# A Helical Minibinder at a Phosphatase Surface

A proline stood at the head of a helix, just beyond a pair of glycines, on a TIGR01244 family phosphatase from Alphaproteobacteria. Across this site lay a two-helix minibinder of 64 residues. All structures and binding effects described here came from computer prediction, not laboratory tests.

Target: MSDFRRVTDEFTTAPQISLADVAEAARLGFRTVINNRPDGEDPAQPSSAEMEAAAKAAGLAYHHIPVRGGPTPDQVEQTRELLSTAEGPILAFCRSGTRSIVTWSLAQATSGARAPDELIGLGRAAGYDLSGVLGG

Starting binder: MKKKYEKKYKKLLKKLKKYNKDVEKKYKKYGDDSPEYYKPLRSLSKLFFKIDKLKKKIKKLDKQ

A script chose the substitutions, applying each round's to the best design so far, called the reference. Below, residues numbered up to 64 are the binder's, and higher numbers are the target's.

## Round 1

Aspartate 33 was changed to glutamine and arginine 42 to histidine. Asp33, in the binder's loop, had formed a salt bridge with Arg95; Arg42, on helix 2, had grazed Gly132.

These substitutions were expected to raise affinity, and the variant became the reference. Gln33 only brushed Ser96, but His42 settled against Gly132, Val133 and Gly135, hydrogen-bonding to the backbone of the last two. The compact ring may have suited this exposed backbone, though neither change was tested alone.

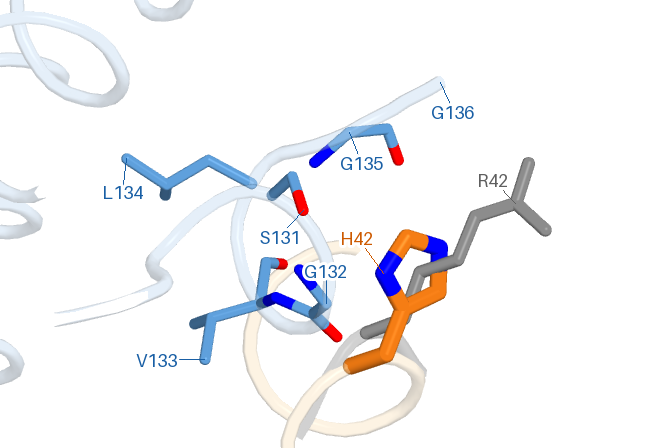
Arginine 42 to histidine is shown beside target Gly132, Val133 and Gly135, with the old side chain gray, the new orange and the target blue. Each close-up shows one of several predicted models, with close polar atoms joined by dashes; some don't hold up in repeat predictions, and the text doesn't count them.

## Round 2

Leucine 13 went to tryptophan and histidine 42 to leucine. Leu13, on helix 1, had touched Pro73, while His42 had bonded to Val133 and Gly135.

Predicted engagement with the target faded sharply. Trp13 reached Pro73 and Asp74, whereas Leu42 retained only Gly132. Leucine's side chain cannot hydrogen-bond, which plausibly contributed.

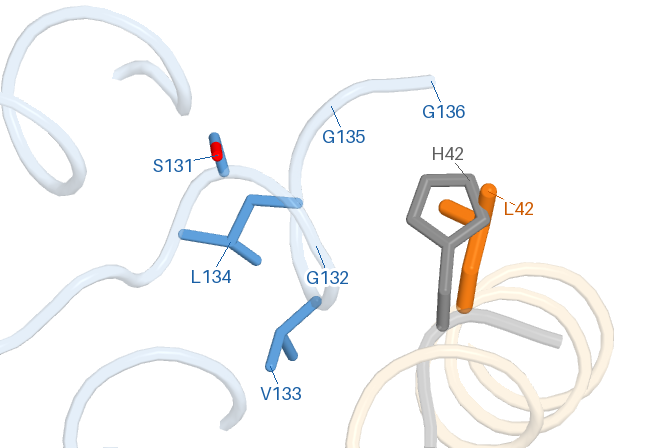
Histidine 42 to leucine appears beside target Gly132, Val133 and Gly135.

## Round 3

Tyrosine 27 was changed to methionine and aspartate 32 to leucine. Tyr27, on helix 1, had hydrogen-bonded to Arg99. Asp32, in the loop, had paired with Arg95, bonded to Ser96 and touched Thr98.

Grafting both onto the reference greatly loosened its modelled grip. No reliable pose emerged, so contacts could not explain the result, although leucine could not have replaced aspartate's charge.

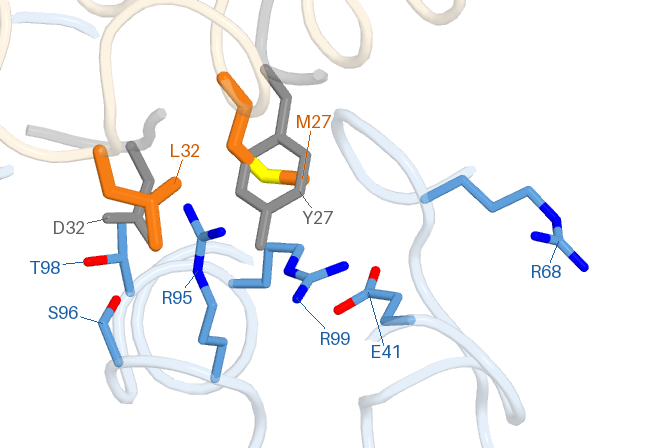
Tyrosine 27 to methionine and aspartate 32 to leucine appear with target Arg95, Ser96 and Arg99.

## Round 4

Tyrosine 27 went to tryptophan and leucine 41 to isoleucine. Tyr27 had bonded to Arg99, and Leu41, on helix 2, had rested against Val102 and Val133.

What the pair produced was weaker predicted binding. Trp27 lay against Gly69 and Arg99 without a hydrogen bond, and Ile41 made no lasting contact. Branching nearer the backbone may have kept isoleucine from the valines.

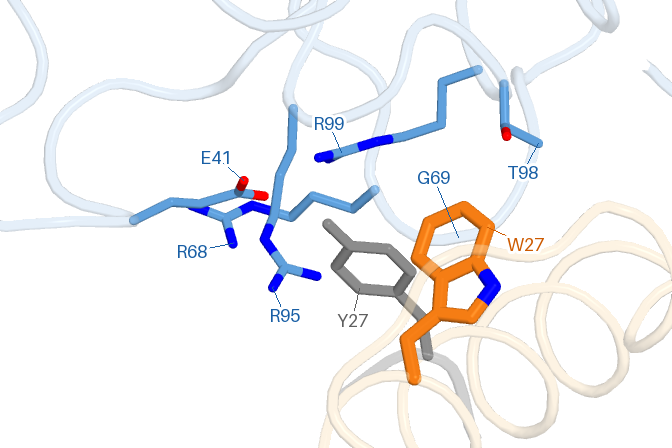
Tyrosine 27 to tryptophan is drawn near target Gly69 and Arg99.

## Round 5

Glutamate 24 was changed to serine and aspartate 32 to lysine. Glu24, on helix 1, had leaned on Arg68; Asp32 had engaged Arg95, Ser96 and Thr98.

In this variant, computed recognition was far poorer. The binder shifted, with Ser24 bonding to the backbone of Gly135 and Lys32 to that of Gly112. Repulsion between lysine and Arg95 may have disfavored the original pose.

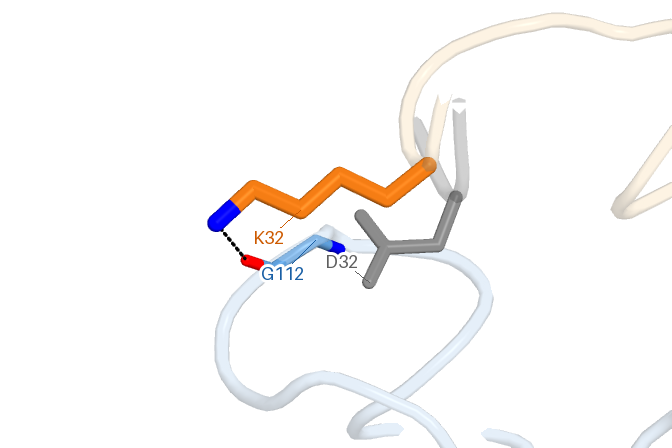
Aspartate 32 to lysine appears near target Gly112, with the old binder overlaid on the new pose.

## Round 6

Asparagine 20 went to methionine and glutamate 24 to aspartate. Asn20, on helix 1, had hydrogen-bonded to the backbone of Gly70 and Pro71, while Glu24 had touched Arg68.

The variant was predicted to bind less strongly. Met20 lay against Thr72, and Asp24 bonded to the Gly69 backbone. These contacts apparently did not repay those surrendered.

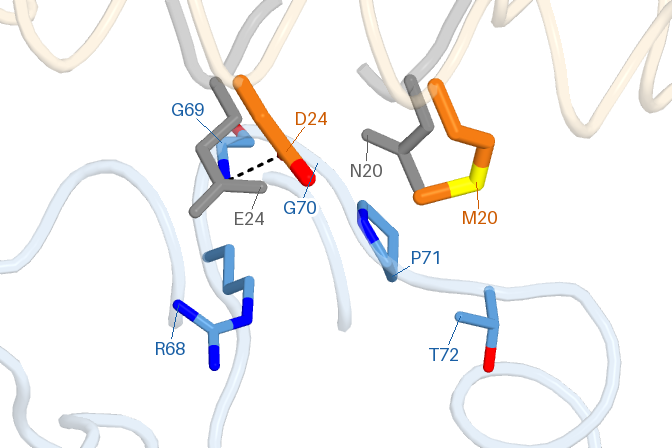
Asparagine 20 to methionine and glutamate 24 to aspartate appear along target Arg68 through Thr72.

## Round 7

On helix 2, tyrosine 38 was changed to tryptophan and lysine 46 to proline. Tyr38 had covered Thr98 and Val133; Lys46 had lacked a regular partner.

These substitutions were expected to lower affinity greatly. Trp38 added Val102, Pro46 found no partner, and His42 lost its bond to Gly135. Proline, lacking an amide hydrogen, may have distorted the helix.

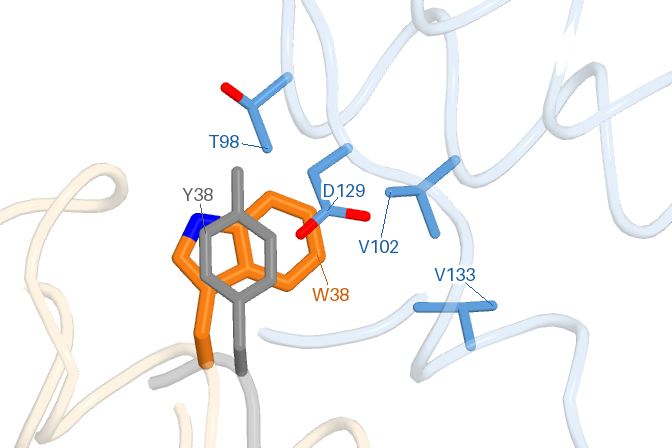
Tyrosine 38 to tryptophan is shown with target Thr98, Val102 and Val133.

## Round 8

Asparagine 20 went to leucine and phenylalanine 49 to tyrosine. Asn20 had bonded to Gly70 and Pro71, and Phe49, on helix 2, had contacted Ala109 and Leu134.

The variant's modelled engagement faded. Leu20 lay along Gly70, Pro71 and Thr72, while Tyr49 bonded to the Ala109 backbone and touched Thr110. Nonpolar contact seemed a poor replacement for asparagine's hydrogen bonds, though tyrosine could have shared the blame.

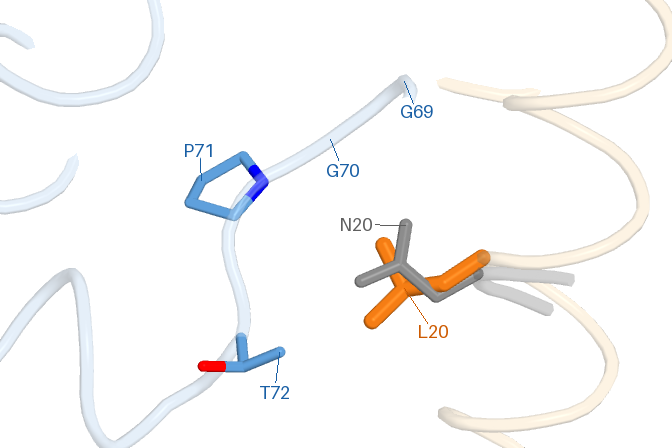
Asparagine 20 to leucine appears beside target Gly70, Pro71 and Thr72.

## Round 9

Asparagine 20, the partner of Gly70 and Pro71, was changed to glycine.

Placed on the reference, this single substitution severely loosened its predicted grip. Gly20 merely grazed Arg68. The loss probably reflected asparagine's hold on the exposed backbone, perhaps compounded by glycine's tendency to destabilize helices.

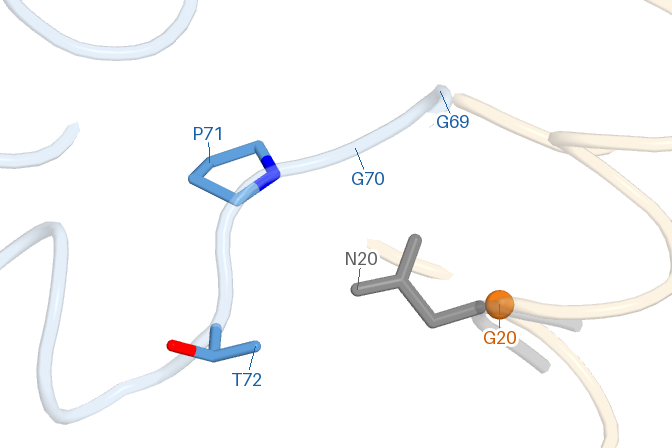
Asparagine 20 to glycine is drawn with target Gly69 through Thr72.

## Round 10

Tyrosine 38 went to leucine and leucine 41 to tyrosine. Both had touched Val133, with Tyr38 also on Thr98 and Leu41 on Val102.

What the exchange produced was much weaker computed binding. Leu38 scarcely reached Asp129, while Tyr41 kept Val133 and bonded to the backbone of Gly69 and Gly70. The new bonds apparently could not offset disrupted packing, which extended to His42 and Leu44.

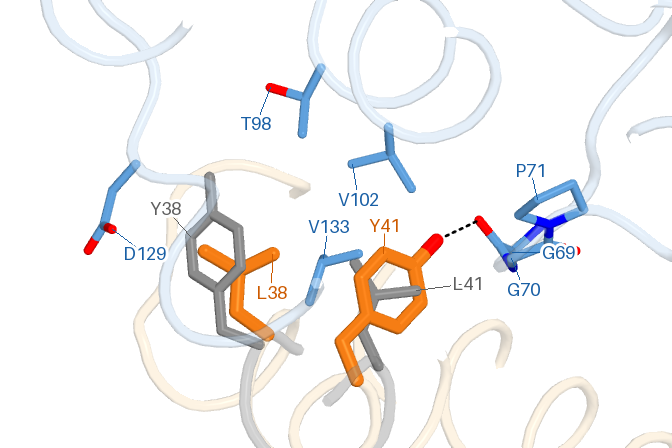
Tyrosine 38 to leucine and leucine 41 to tyrosine appear with target Gly70, Thr98, Val102 and Val133.

## Round 11

Leucine 41 was changed to alanine and phenylalanine 49 to methionine. Leu41 had contacted Val102 and Val133; Phe49 had met Ala109 and Leu134.

Predicted recognition of the target was poorer. Ala41 held no stable contact, and Met49 touched Thr110. Alanine was presumably too short to reach the valines, though its effect was not isolated.

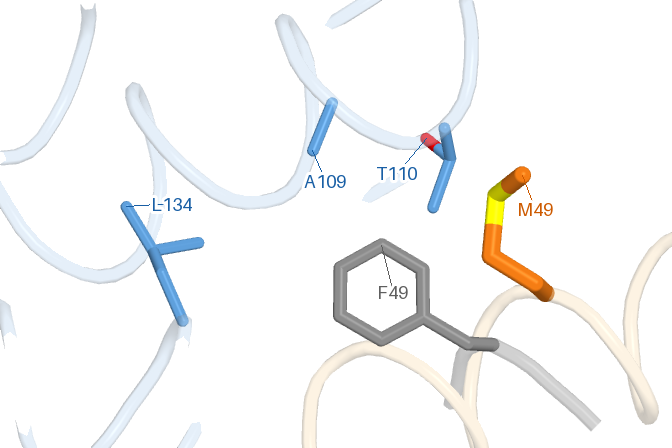
Phenylalanine 49 to methionine is shown near target Ala109, Thr110 and Leu134.

## Round 12

Glycine 31, a loop residue with no persistent target contact, went to alanine.

The variant was expected to bind less strongly. Ala31 also lacked a partner, so direct contacts offered no explanation. Neighboring Asp32 lost Thr98, hinting that the loop preferred a conformation more accessible to glycine.

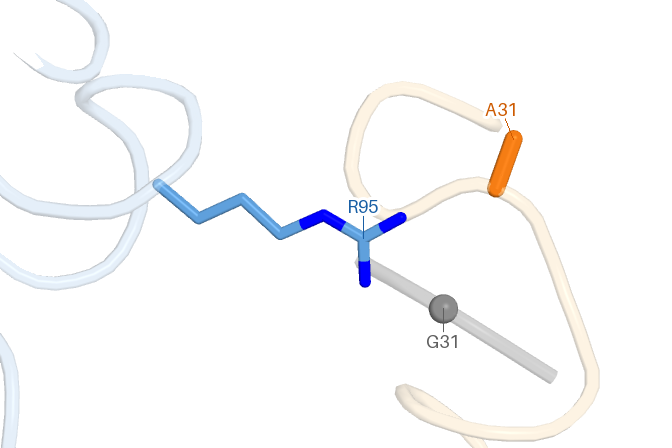
Glycine 31 to alanine appears with target Arg95.

## Round 13

Phenylalanine 48, on helix 2, was changed to leucine. Its ring had spanned Pro71, Thr72, Pro73, Val76 and Leu106.

This substitution was expected to raise affinity and was carried into the reference. Leu48 kept only Pro73 and Val76, but Phe49 gained Leu106, Ile51 reached Pro73, and Asp52 formed a salt bridge with Arg80. A smaller side chain may have let the helix seat more closely.

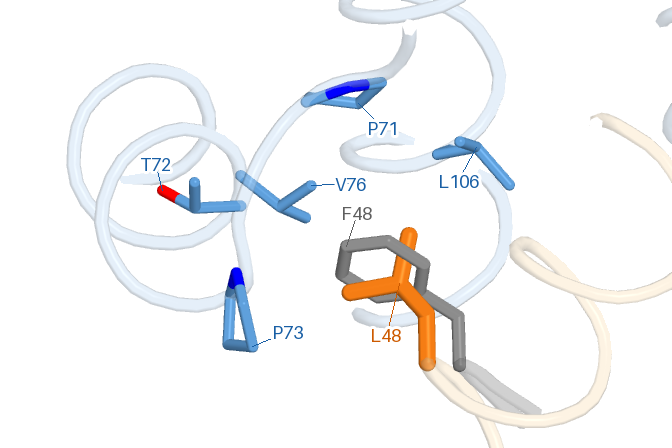
Phenylalanine 48 to leucine is drawn beside target Pro73, Val76 and Leu106.

## Round 14

Valine 23 went to alanine and phenylalanine 49 to leucine. Val23, on helix 1, had touched Gly69; Phe49 had covered Leu106, Ala109 and Thr110.

Modelled engagement remained roughly steady, and the reference was retained. Ala23 still met Gly69, while Leu49 only skimmed Ala109 and Thr110. New hydrogen bonds from Asn20 and Tyr27 to the target's backbone may have compensated.

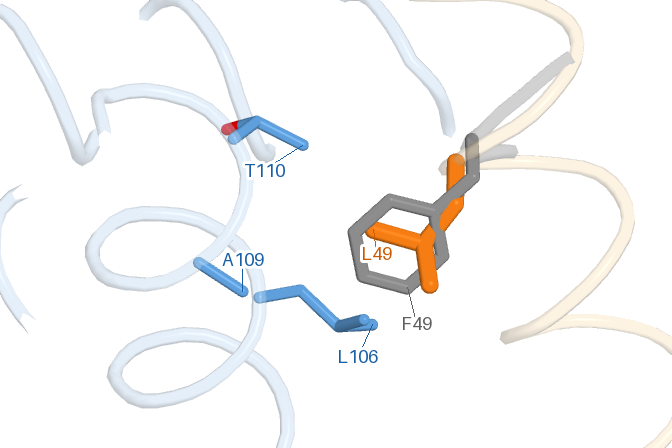
Phenylalanine 49 to leucine appears near target Leu106, Ala109 and Thr110.

## Round 15

Tyrosine 27 was changed to methionine and serine 45 to alanine. Tyr27 had hydrogen-bonded to Arg99, and Ser45, on helix 2, to the Val133 backbone.

Grafting both onto the reference improved its predicted grip, and both were kept. Met27 lay against Arg99, Ala45 brushed Leu106 and Val133, and His42 regained its packing against Val133. The lost hydrogen bonds perhaps mattered less than gaining helix-favoring residues that are easy to bury. In hindsight, Leu32 was the likelier culprit in round 3.

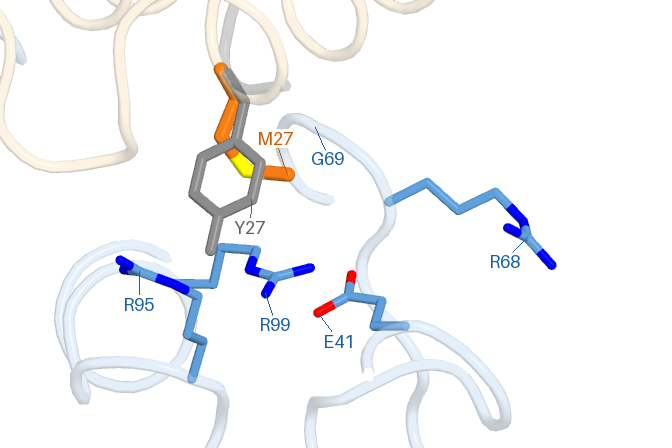
Tyrosine 27 to methionine is shown with target Gly69, Arg95 and Arg99.

## Round 16

Valine 23 went to alanine and tyrosine 37 to glutamate. Val23 had touched Gly69, and Tyr37, on helix 2, had hydrogen-bonded to that glycine's backbone.

What resulted was much weaker predicted binding. Ala23 kept its contact, but Glu37 found none. Since Ala23 had been tolerated in round 14, the likelier cause was glutamate, which lacks tyrosine's reach and donor hydroxyl.

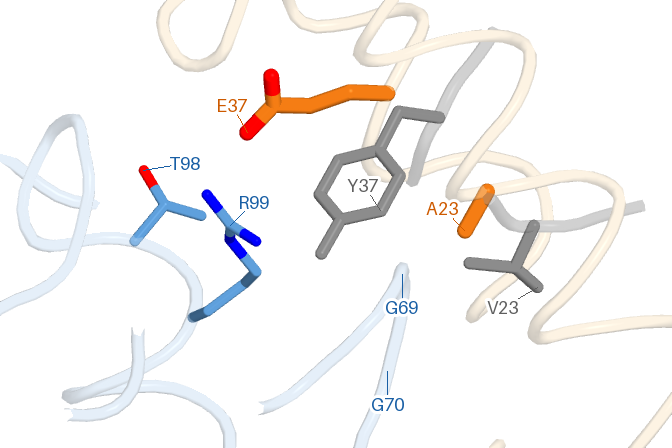
Valine 23 to alanine and tyrosine 37 to glutamate appear near target Gly69, Gly70 and Thr98.

## Round 17

Valine 23 was changed to alanine and leucine 48 to histidine. Val23 had rested on Gly69, and Leu48 on Pro73 and Val76.

Computed recognition was essentially intact, and the reference stood. Ala23 retained Gly69, while His48 kept leucine's partners, added Thr72 and Leu106, and bonded to the Pro71 backbone. The cost of burying a polar ring may have cancelled those gains.

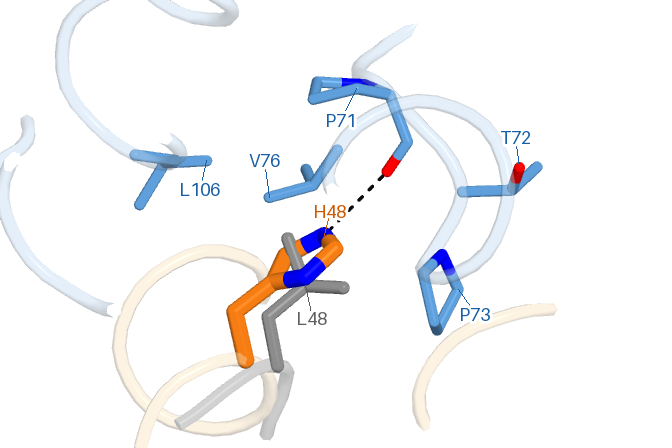
Leucine 48 to histidine is drawn beside target Pro71, Pro73 and Val76.

## Round 18

Glutamine 33 went to phenylalanine and lysine 56 to arginine. Gln33 had lightly touched Ser96, Thr98 and Tyr128; Lys56, on helix 2, had bonded to the Thr110 backbone.

The variant was predicted to bind less strongly. Phe33 pressed against Ser96 and Tyr128, and Arg56 preserved the bond. Apart from Leu44 losing Gly70, the contacts gave little explanation.

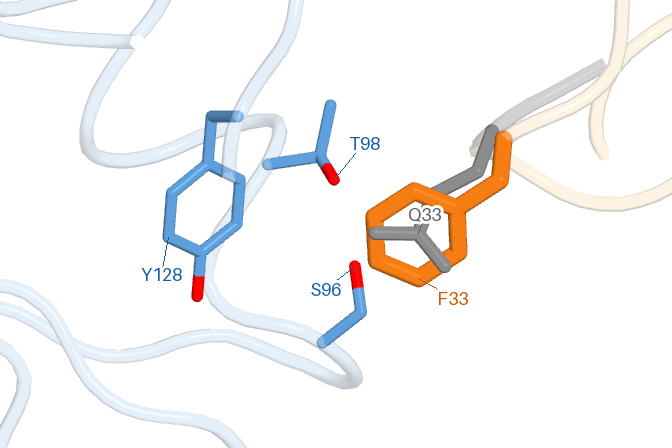
Glutamine 33 to phenylalanine appears with target Ser96, Thr98 and Tyr128.

## What the predictions favored

The best design came from round 15. It carried Met27, Gln33, His42, Ala45 and Leu48, had a confidently modelled interface, and was predicted to bind far better than the start.

Final binder: MKKKYEKKYKKLLKKLKKYNKDVEKKMKKYGDQSPEYYKPLHSLAKLLFKIDKLKKKIKKLDKQ

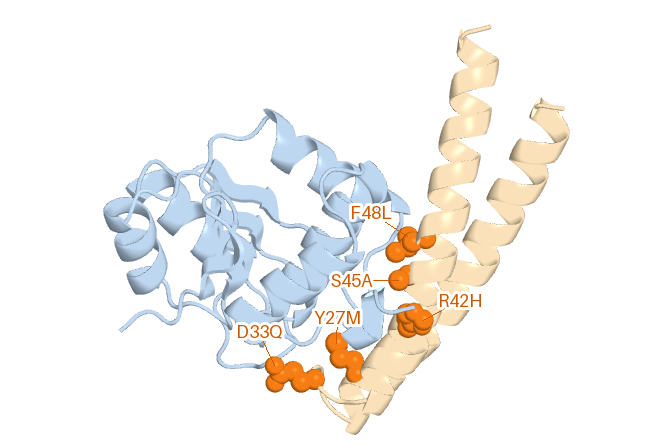
The final complex is shown with the target pale blue, the binder pale orange and the substituted side chains as orange spheres.

The predictions favored hydrogen-bonding side chains facing the target's exposed backbone: Asn20 at Gly70, Tyr37 at Gly69 and His42 at Gly135. The nonpolar center suited leucines, Leu41 against Val102 and Val133 and Leu48 against Pro73 and Val76. Around it lay complementary charges, with Asp32 meeting Arg95, Asp52 meeting Arg80 and Lys55 meeting Glu77, although positions 52 and 55 were never varied. Methionine at 27 and alanine at 45 were favored together, and positions 23 and 49 tolerated some trimming.

The predictions disfavored replacing Asn20 or Gly31, and preferred leucine to the bulkier phenylalanine at 48. Less certainly, because the changes came in pairs, they argued against leucine or lysine at 32, proline within helix 2, and giving up Tyr37, Tyr38, Leu41 or His42.